Edits to a minibinder against a Bacteroidia thioesterase-like protein

The target was a fluoroacetyl-CoA-specific thioesterase-like domain-containing protein from Bacteroidia, possibly a single domain of it.

Target sequence: MVQVGKSFTQKMTVQLKDTAAVYGSGHLEVFATPAMVALMENTAVKCLEGELEKGSDTVGIEIDVQHLKATAIGRQISCQATITQVEGRKISLEIEAWDEKGKIGSARHDRFIIDPERFMAKL

Starting binder, the first template: DVIELYRARIRLPNGARIHASVEADSKTVRLRMRFSNGETRELVFPRPDVKKGAFSAAAILRRLLFS

The two are predicted to dock like this:
Amino acid sequence: MVQVGKSFTQKMTVQLKDTAAVYGSGHLEVFATPAMVALMENTAVKCLEGELEKGSDTVGIEIDVQHLKATAIGRQISCQATITQVEGRKISLEIEAWDEKGKIGSARHDRFIIDPERFMAKL
Amino acid sequence: DVIELYRARIRLPNGARIHASVEADSKTVRLRMRFSNGETRELVFPRPDVKKGAFSAAAILRRLLFS
């Protein structure tokens, strides 16, 4: 059962593979926006682990992301997702990310509960 | 008919914005990215080639930023 108010926090250290220079989204060795979005989506997925009925999964359907500040290679990023609403099969989360100097990004994210077999068959 | 599977809006540190989407019809899946400066990027796949990861904002960004 999905509990509104549950949160999950994880941490990572920015490595070369996570930077704009390697992602191709820029030339600087700073945490790439696509890498931050991946961290945010993964944090939401992990926040939902253990909250769903057995055999169920979710797919993302919407995200609104703000990337506020660059973070250098070697710095630690923290990311927290919080479940804010459950409406039928739609789950809404709020997500924040920060480094040692403060907030680096935020997002509002919606996921939809699916049966993986039926979902893939409809594609 | 076209169905939207994922919608993303991303604001970058420099103020630029990206609108991205995944849409599908009976035959194809379309990844689309639109930048606030007017640039657009797009990839189209036959439906049997669609992978689960194509439904995430990170996957859309990764595929279209490297194209």

All structures and outcomes were computed rather than measured, with each effect taken from a comparison of predicted interfaces.

Trial 1 made the binder edits G53S, A57G and F66R. For this variant, the predicted affinity held steady. Loop position 53 had no stable contact with either side chain. Helix position 57 kept its hydrogen bond to target E41, as glycine can because the bond comes from the backbone. Loop residue F66 had rested against target Y23 and G24, whereas arginine only grazed V22, Y23 and G24. Binder R62 settled against target Y23, perhaps compensating for the lost ring. The template was unchanged.

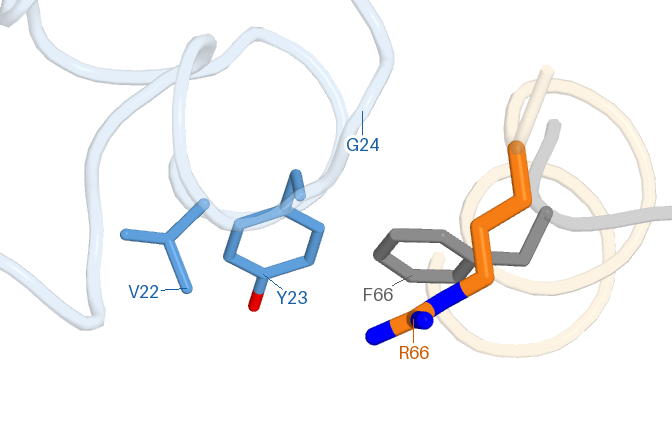
F66R beside target V22, Y23 and G24, with the old side chain gray, the new one orange and the target's residues blue. Each close-up shows one of several predicted models, with close polar atoms joined by dashes; the text counts only contacts that most of the models share.

Trial 2 made R9I, R11N and L12K in the binder's first strand. Together they likely made a far looser binder than the template. R9 and R11 had paired through their backbones with target I63, V65 and H67. R9 also formed a salt bridge with target D64, R11 hydrogen-bonded to Q66, and L12 lay against T33. The variant could not be placed reliably, so its contacts were unknown. Putting a charge in place of L12 may have been costly, but no edit was isolated. All were dropped.

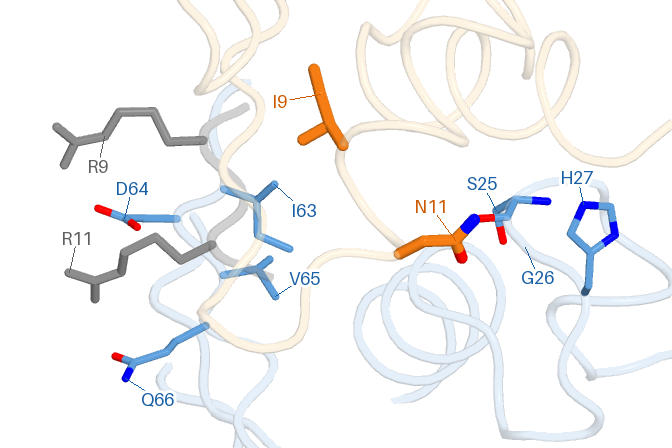
R11N and R9I, laid onto the template's pose, with target residues including I63, D64, V65 and Q66.

Trial 3 tested Y6L, R7W and R11Y, in the same strand, and the result on the target was a probable impairment. Y6 had hydrogen-bonded to target E41 and covered the stretch from G60 to I63. Leucine, smaller and without a hydroxyl, reached only target I61 and E62. W7 lay against target E62 but could not replace arginine's salt bridge, and Y11 stayed against target Q66 without the hydrogen bond. Backbone pairing survived and binder R62 met target Y23, so the cost plausibly came from the lost side-chain interactions. The template stayed.

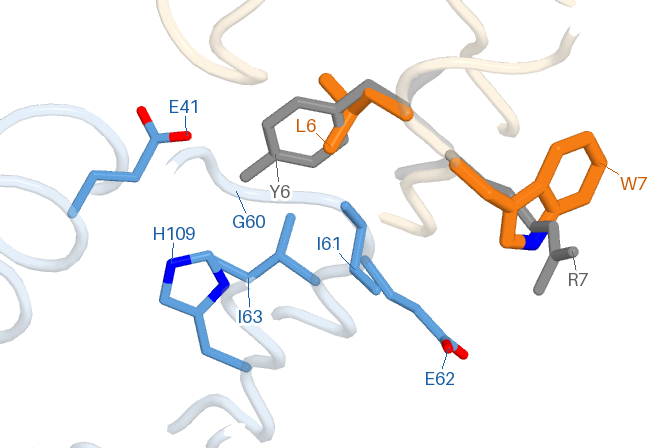
Y6L and R7W with target E41, G60 to I63 and H109.

Trial 4 combined R9L, A57L and F66S, which seemed to diminish predicted affinity. L9 kept the strand pairing and its contact with target D64, but not the salt bridge. L57 reached target V37 and I63, while its binder neighbour A58 lost both its contact with V37 and its backbone hydrogen bond to E41. Bulk at 57 may therefore have nudged the helix out of place. S66 only brushed target Y23. New contacts from binder Y6, R62 and L65, to target E41, Y23 and S25 respectively, did not make up the difference. The edits were discarded.

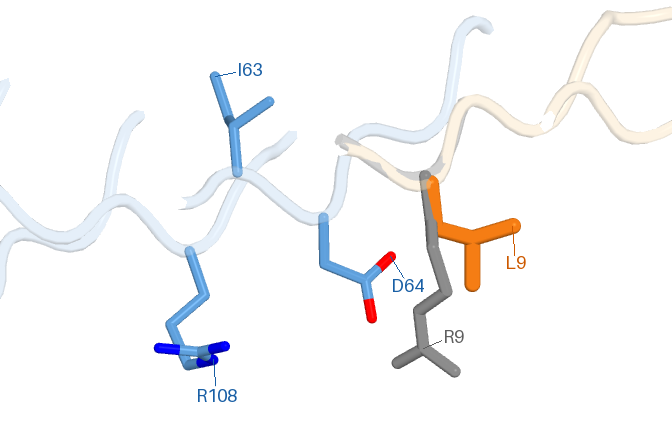
R9L with target I63, D64 and R108.

Trial 5 made R47N, S56V and L61N. The computed outcome, against the template, was a large loss. Loop residue R47 had hydrogen-bonded to the backbone of target K122 and L123 and leaned on L123, which the shorter asparagine scarcely reached. V56 lost serine's faint contact with target E41. On the binder helix, L61 had covered target P34 and V37, and N61 put a polar amide against P34 and A38, probably a poor match for that nonpolar surface. Binder Y6 gained packing against target E41, but binder K52 lost its salt bridge to target D57, and binder F55 left target F119 and L123. None of the edits was kept.

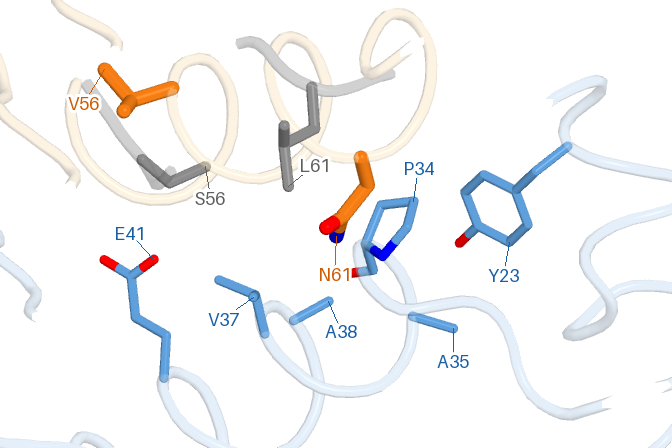
L61N and S56V with target residues including P34, V37, A38 and E41.

Trial 6 tested I10V alone. For this variant, the modelled affinity stayed about level. I10, in the first strand, had packed against target V65, while valine, a carbon shorter, only skimmed T33 and V65. Binder R62 again met target Y23. The site apparently tolerated a slightly smaller branched side chain. The template kept I10.

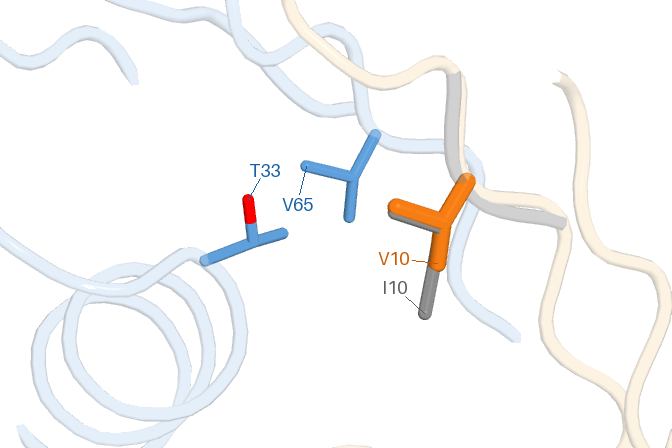
I10V with target T33 and V65.

Trial 7 made R9H, I10G and L61W, which likely left the binder far looser than the template. No trustworthy pose emerged. The edits removed the arginine that bridged to target D64, stripped away the side chain facing target V65, and put a large ring where leucine had fitted against target P34 and V37. Glycine tends to destabilize strands and tryptophan may have crowded the helix, but these possibilities could not be separated. The template stood.

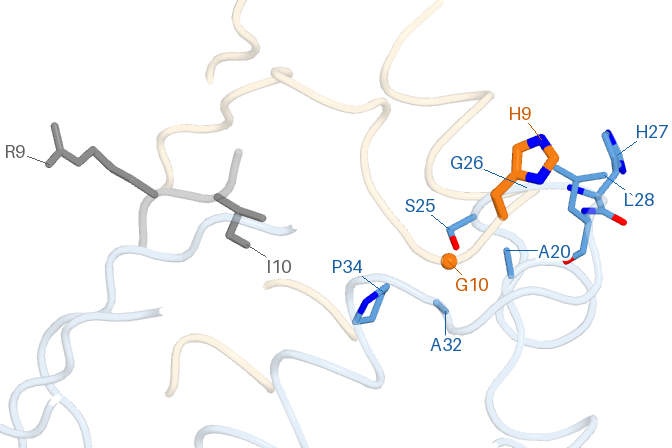
R9H and I10G, laid onto the template's pose, with target residues including S25, G26, H27 and P34.

Trial 8 combined P13F, A57H and A58L, a probable severe impairment on the target. P13, in the loop after the first strand, had touched target H67 and L68. Phenylalanine extended this to K69 and A70 and, having the backbone NH that proline lacks, could hydrogen-bond to H67. However, H57 lost steady contact, and although L58 lay against target V37, A38 and E41, both helix backbone bonds to E41 were gone. The pose shifted, with binder R7 pressing on target E62, binder F55 leaving target F119 and L123, and binder L61 leaving target P34. The larger side chains probably kept the helix from approaching closely. Nothing was carried forward.

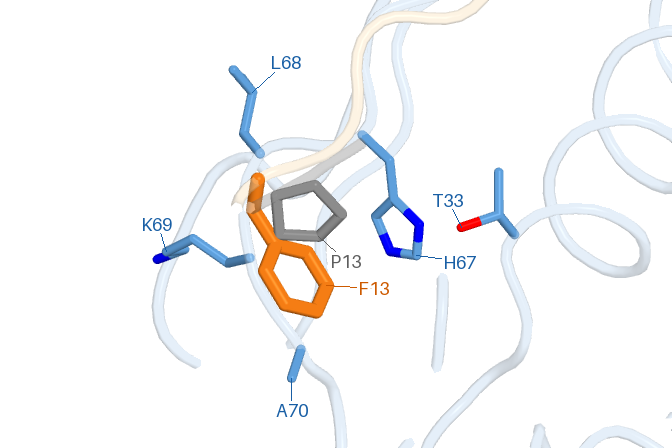
P13F with target T33 and H67 to A70.

Trial 9 tested R9E, which seemed to leave predicted affinity intact. R9 had been attracted to target D64 but also sat near the like charge of target R108. Glutamate gave up the salt bridge and packing and brought its own like charge near D64, while preserving the backbone bonds to target I63 and V65. With both charges nearby, neither sign may have had a clear advantage. The salt bridge thus appeared dispensable by itself. The template kept R9.

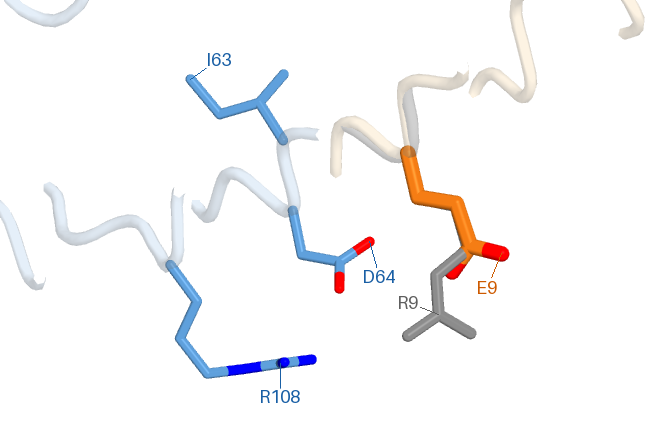
R9E with target I63, D64 and R108.

Trial 10 tested K52L. The predicted outcome, with the template as the point of comparison, was a gain. This loop lysine had formed a salt bridge with target D57, whereas leucine nestled against target V59, F119 and M120. A surface salt bridge competes with water and often contributes little, so covering this hydrophobic patch was plausibly worth more. The K52L variant became the template.

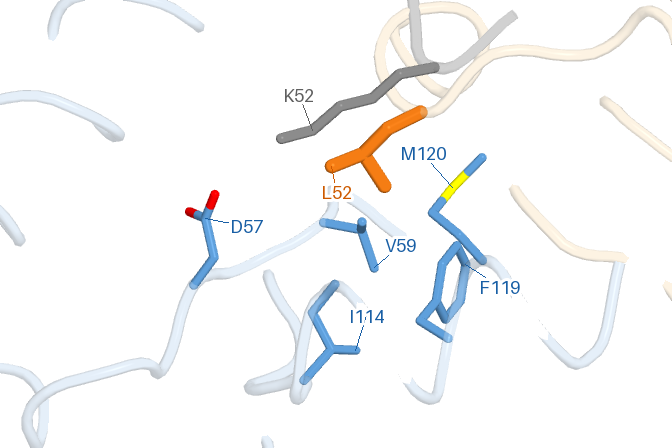
K52L with target D57, V59, I114, F119 and M120.

Trial 11 added the loop edits R47K, V50F and A54H. For this variant, the predicted affinity improved. K47 stayed against target L123 but lacked arginine's hydrogen bond to the K122 backbone. V50 had only grazed target M120, while the larger F50 packed against L123. Position 54 had no stable contact before or after. Binder V29 also reached target L123, and binder F55 traded L123 for target V59. Fuller nonpolar coverage of the end of the target chain was a reasonable explanation, though no single edit could be credited. All three joined K52L in the template.

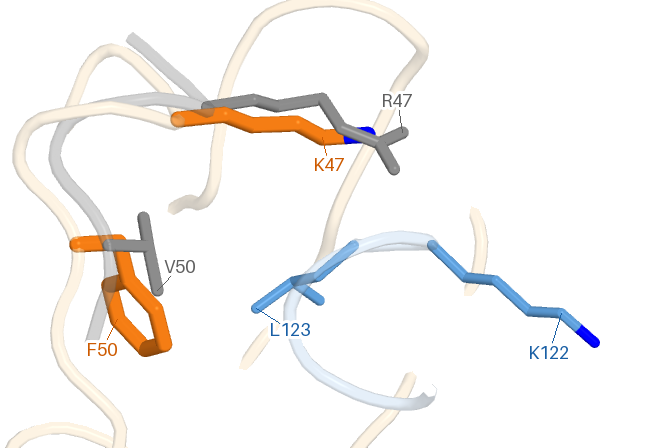
R47K and V50F with target K122 and L123.

Trial 12 tested S21V, which likely made a looser binder than the template. Neither residue at this second-strand position held a steady contact with the target. Binder V29 lost its contact with target L123, but the contacts offered no clear link between the edit and the decline. The template kept S21.

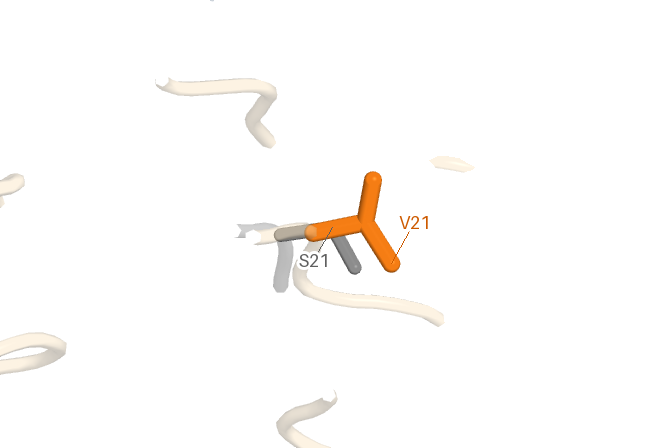
S21V, with no target residue close enough to draw.

Trial 13 tested A24V, a probable wash on the target. This position, also in the second strand, had no lasting contact as alanine or valine. Binder V29 again left target L123, this time at no evident cost, so that loss alone was an unlikely explanation for trial 12. The edit was not adopted.

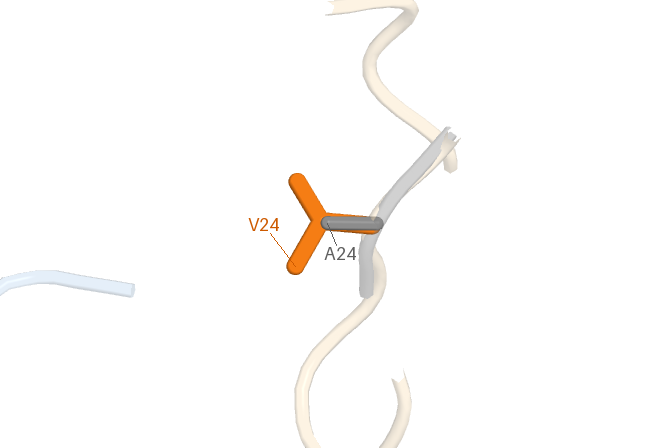
A24V, with no target residue close enough to draw.

Trial 14 tested R11V, which seemed to leave modelled affinity where it was. In this template R11 lay against target Q66 without its earlier side-chain hydrogen bond. Valine kept that packing and the backbone bonds to target V65 and H67. It suits strands well, and the position appeared to need the pairing more than the charge. The template retained R11.

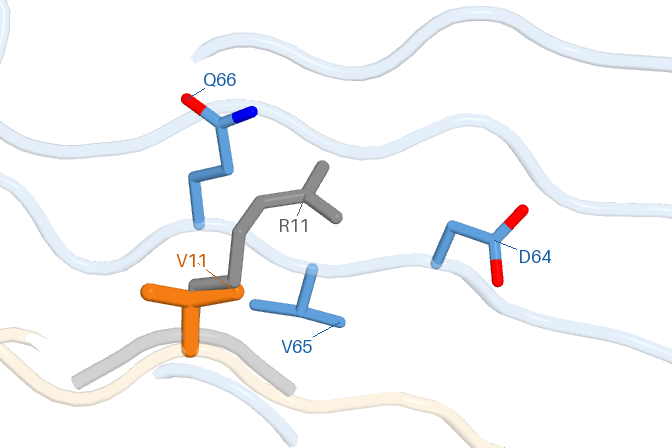
R11V with target D64, V65 and Q66.

Trial 15 tested N14D. The computed outcome, relative to the template, was a wash. Neither residue at this loop position made steady contact with the target, so the added negative charge presumably had little to attract or repel. N14 remained.

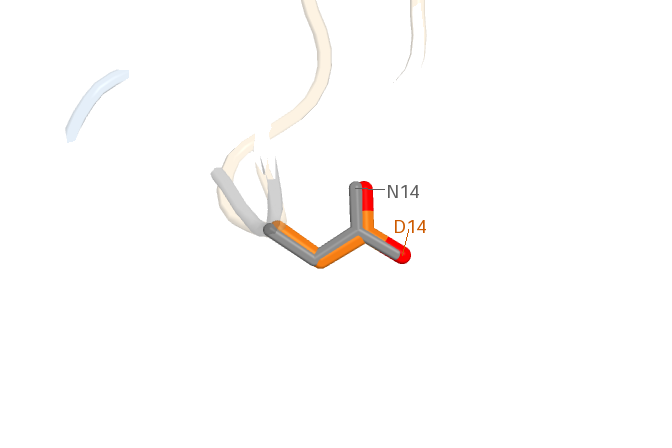
N14D, with no target residue close enough to draw.

Trial 16 combined R9A, R11L and A57G. For this variant, the predicted affinity declined sharply. A9 kept its backbone pairing but lost the packing and salt bridge with target D64. L11 preserved the pairing and the contact with target Q66, G57 still bonded to target E41, and binder V29 left target L123. These modest changes did not explain so large a drop, since R9E, R11V and the variant containing A57G had each been tolerated. The short side chain at 9 or the combination may have mattered. The edits were dropped.

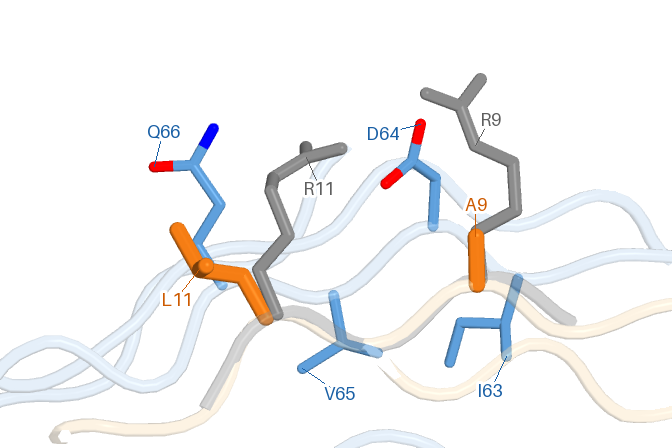
R9A and R11L with target I63, D64, V65 and Q66.

The best design overall came from trial 11 and carried R47K, V50F, K52L and A54H. It was predicted to bind far better than the start, with a confidently modelled interface.

Final binder: DVIELYRARIRLPNGARIHASVEADSKTVRLRMRFSNGETRELVFPKPDFKLGHFSAAAILRRLLFS

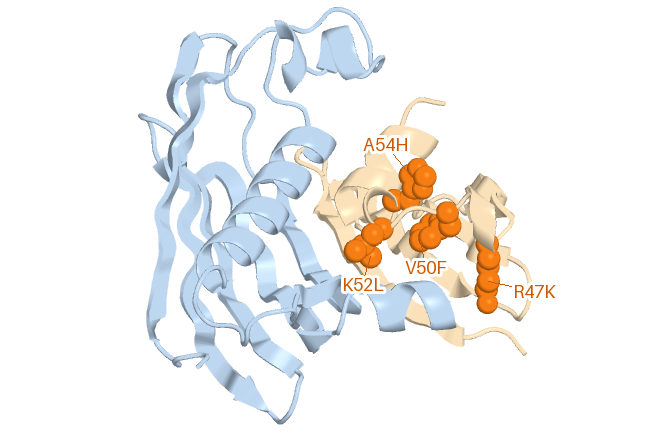
The whole final complex, with the target pale blue, the binder pale orange and the side chains that differ from the start as orange spheres.

For this target, the predictions favored a binder strand paired through positions 7, 9 and 11 with target I61, I63, V65 and H67. The best design supported it with Y6 reaching target E41, R7 bridging to target E62, and nonpolar residues at 10 and 12 facing target V65 and T33. Glutamate at 9, valine at 10 and valine at 11 were each tolerated alone, but every variant with several edits in this strand fared worse.

On the binder helix, the predictions favored small residues at 57 and 58, whose backbone bonded to target E41, and leucine at 61 against target P34 and V37. Bulk at 57 or 58, and asparagine or tryptophan at 61, appeared only in poorer variants, though always alongside other edits. Binder F66 covered target Y23 but seemed replaceable, while S21V was disfavored despite lying away from the interface.

The predicted gains came from the binder loop facing target V59, F119, M120 and L123. That patch favored hydrophobic side chains: leucine at 52 over a salt-bridging lysine and, less certainly, phenylalanine at 50, alongside the existing F55.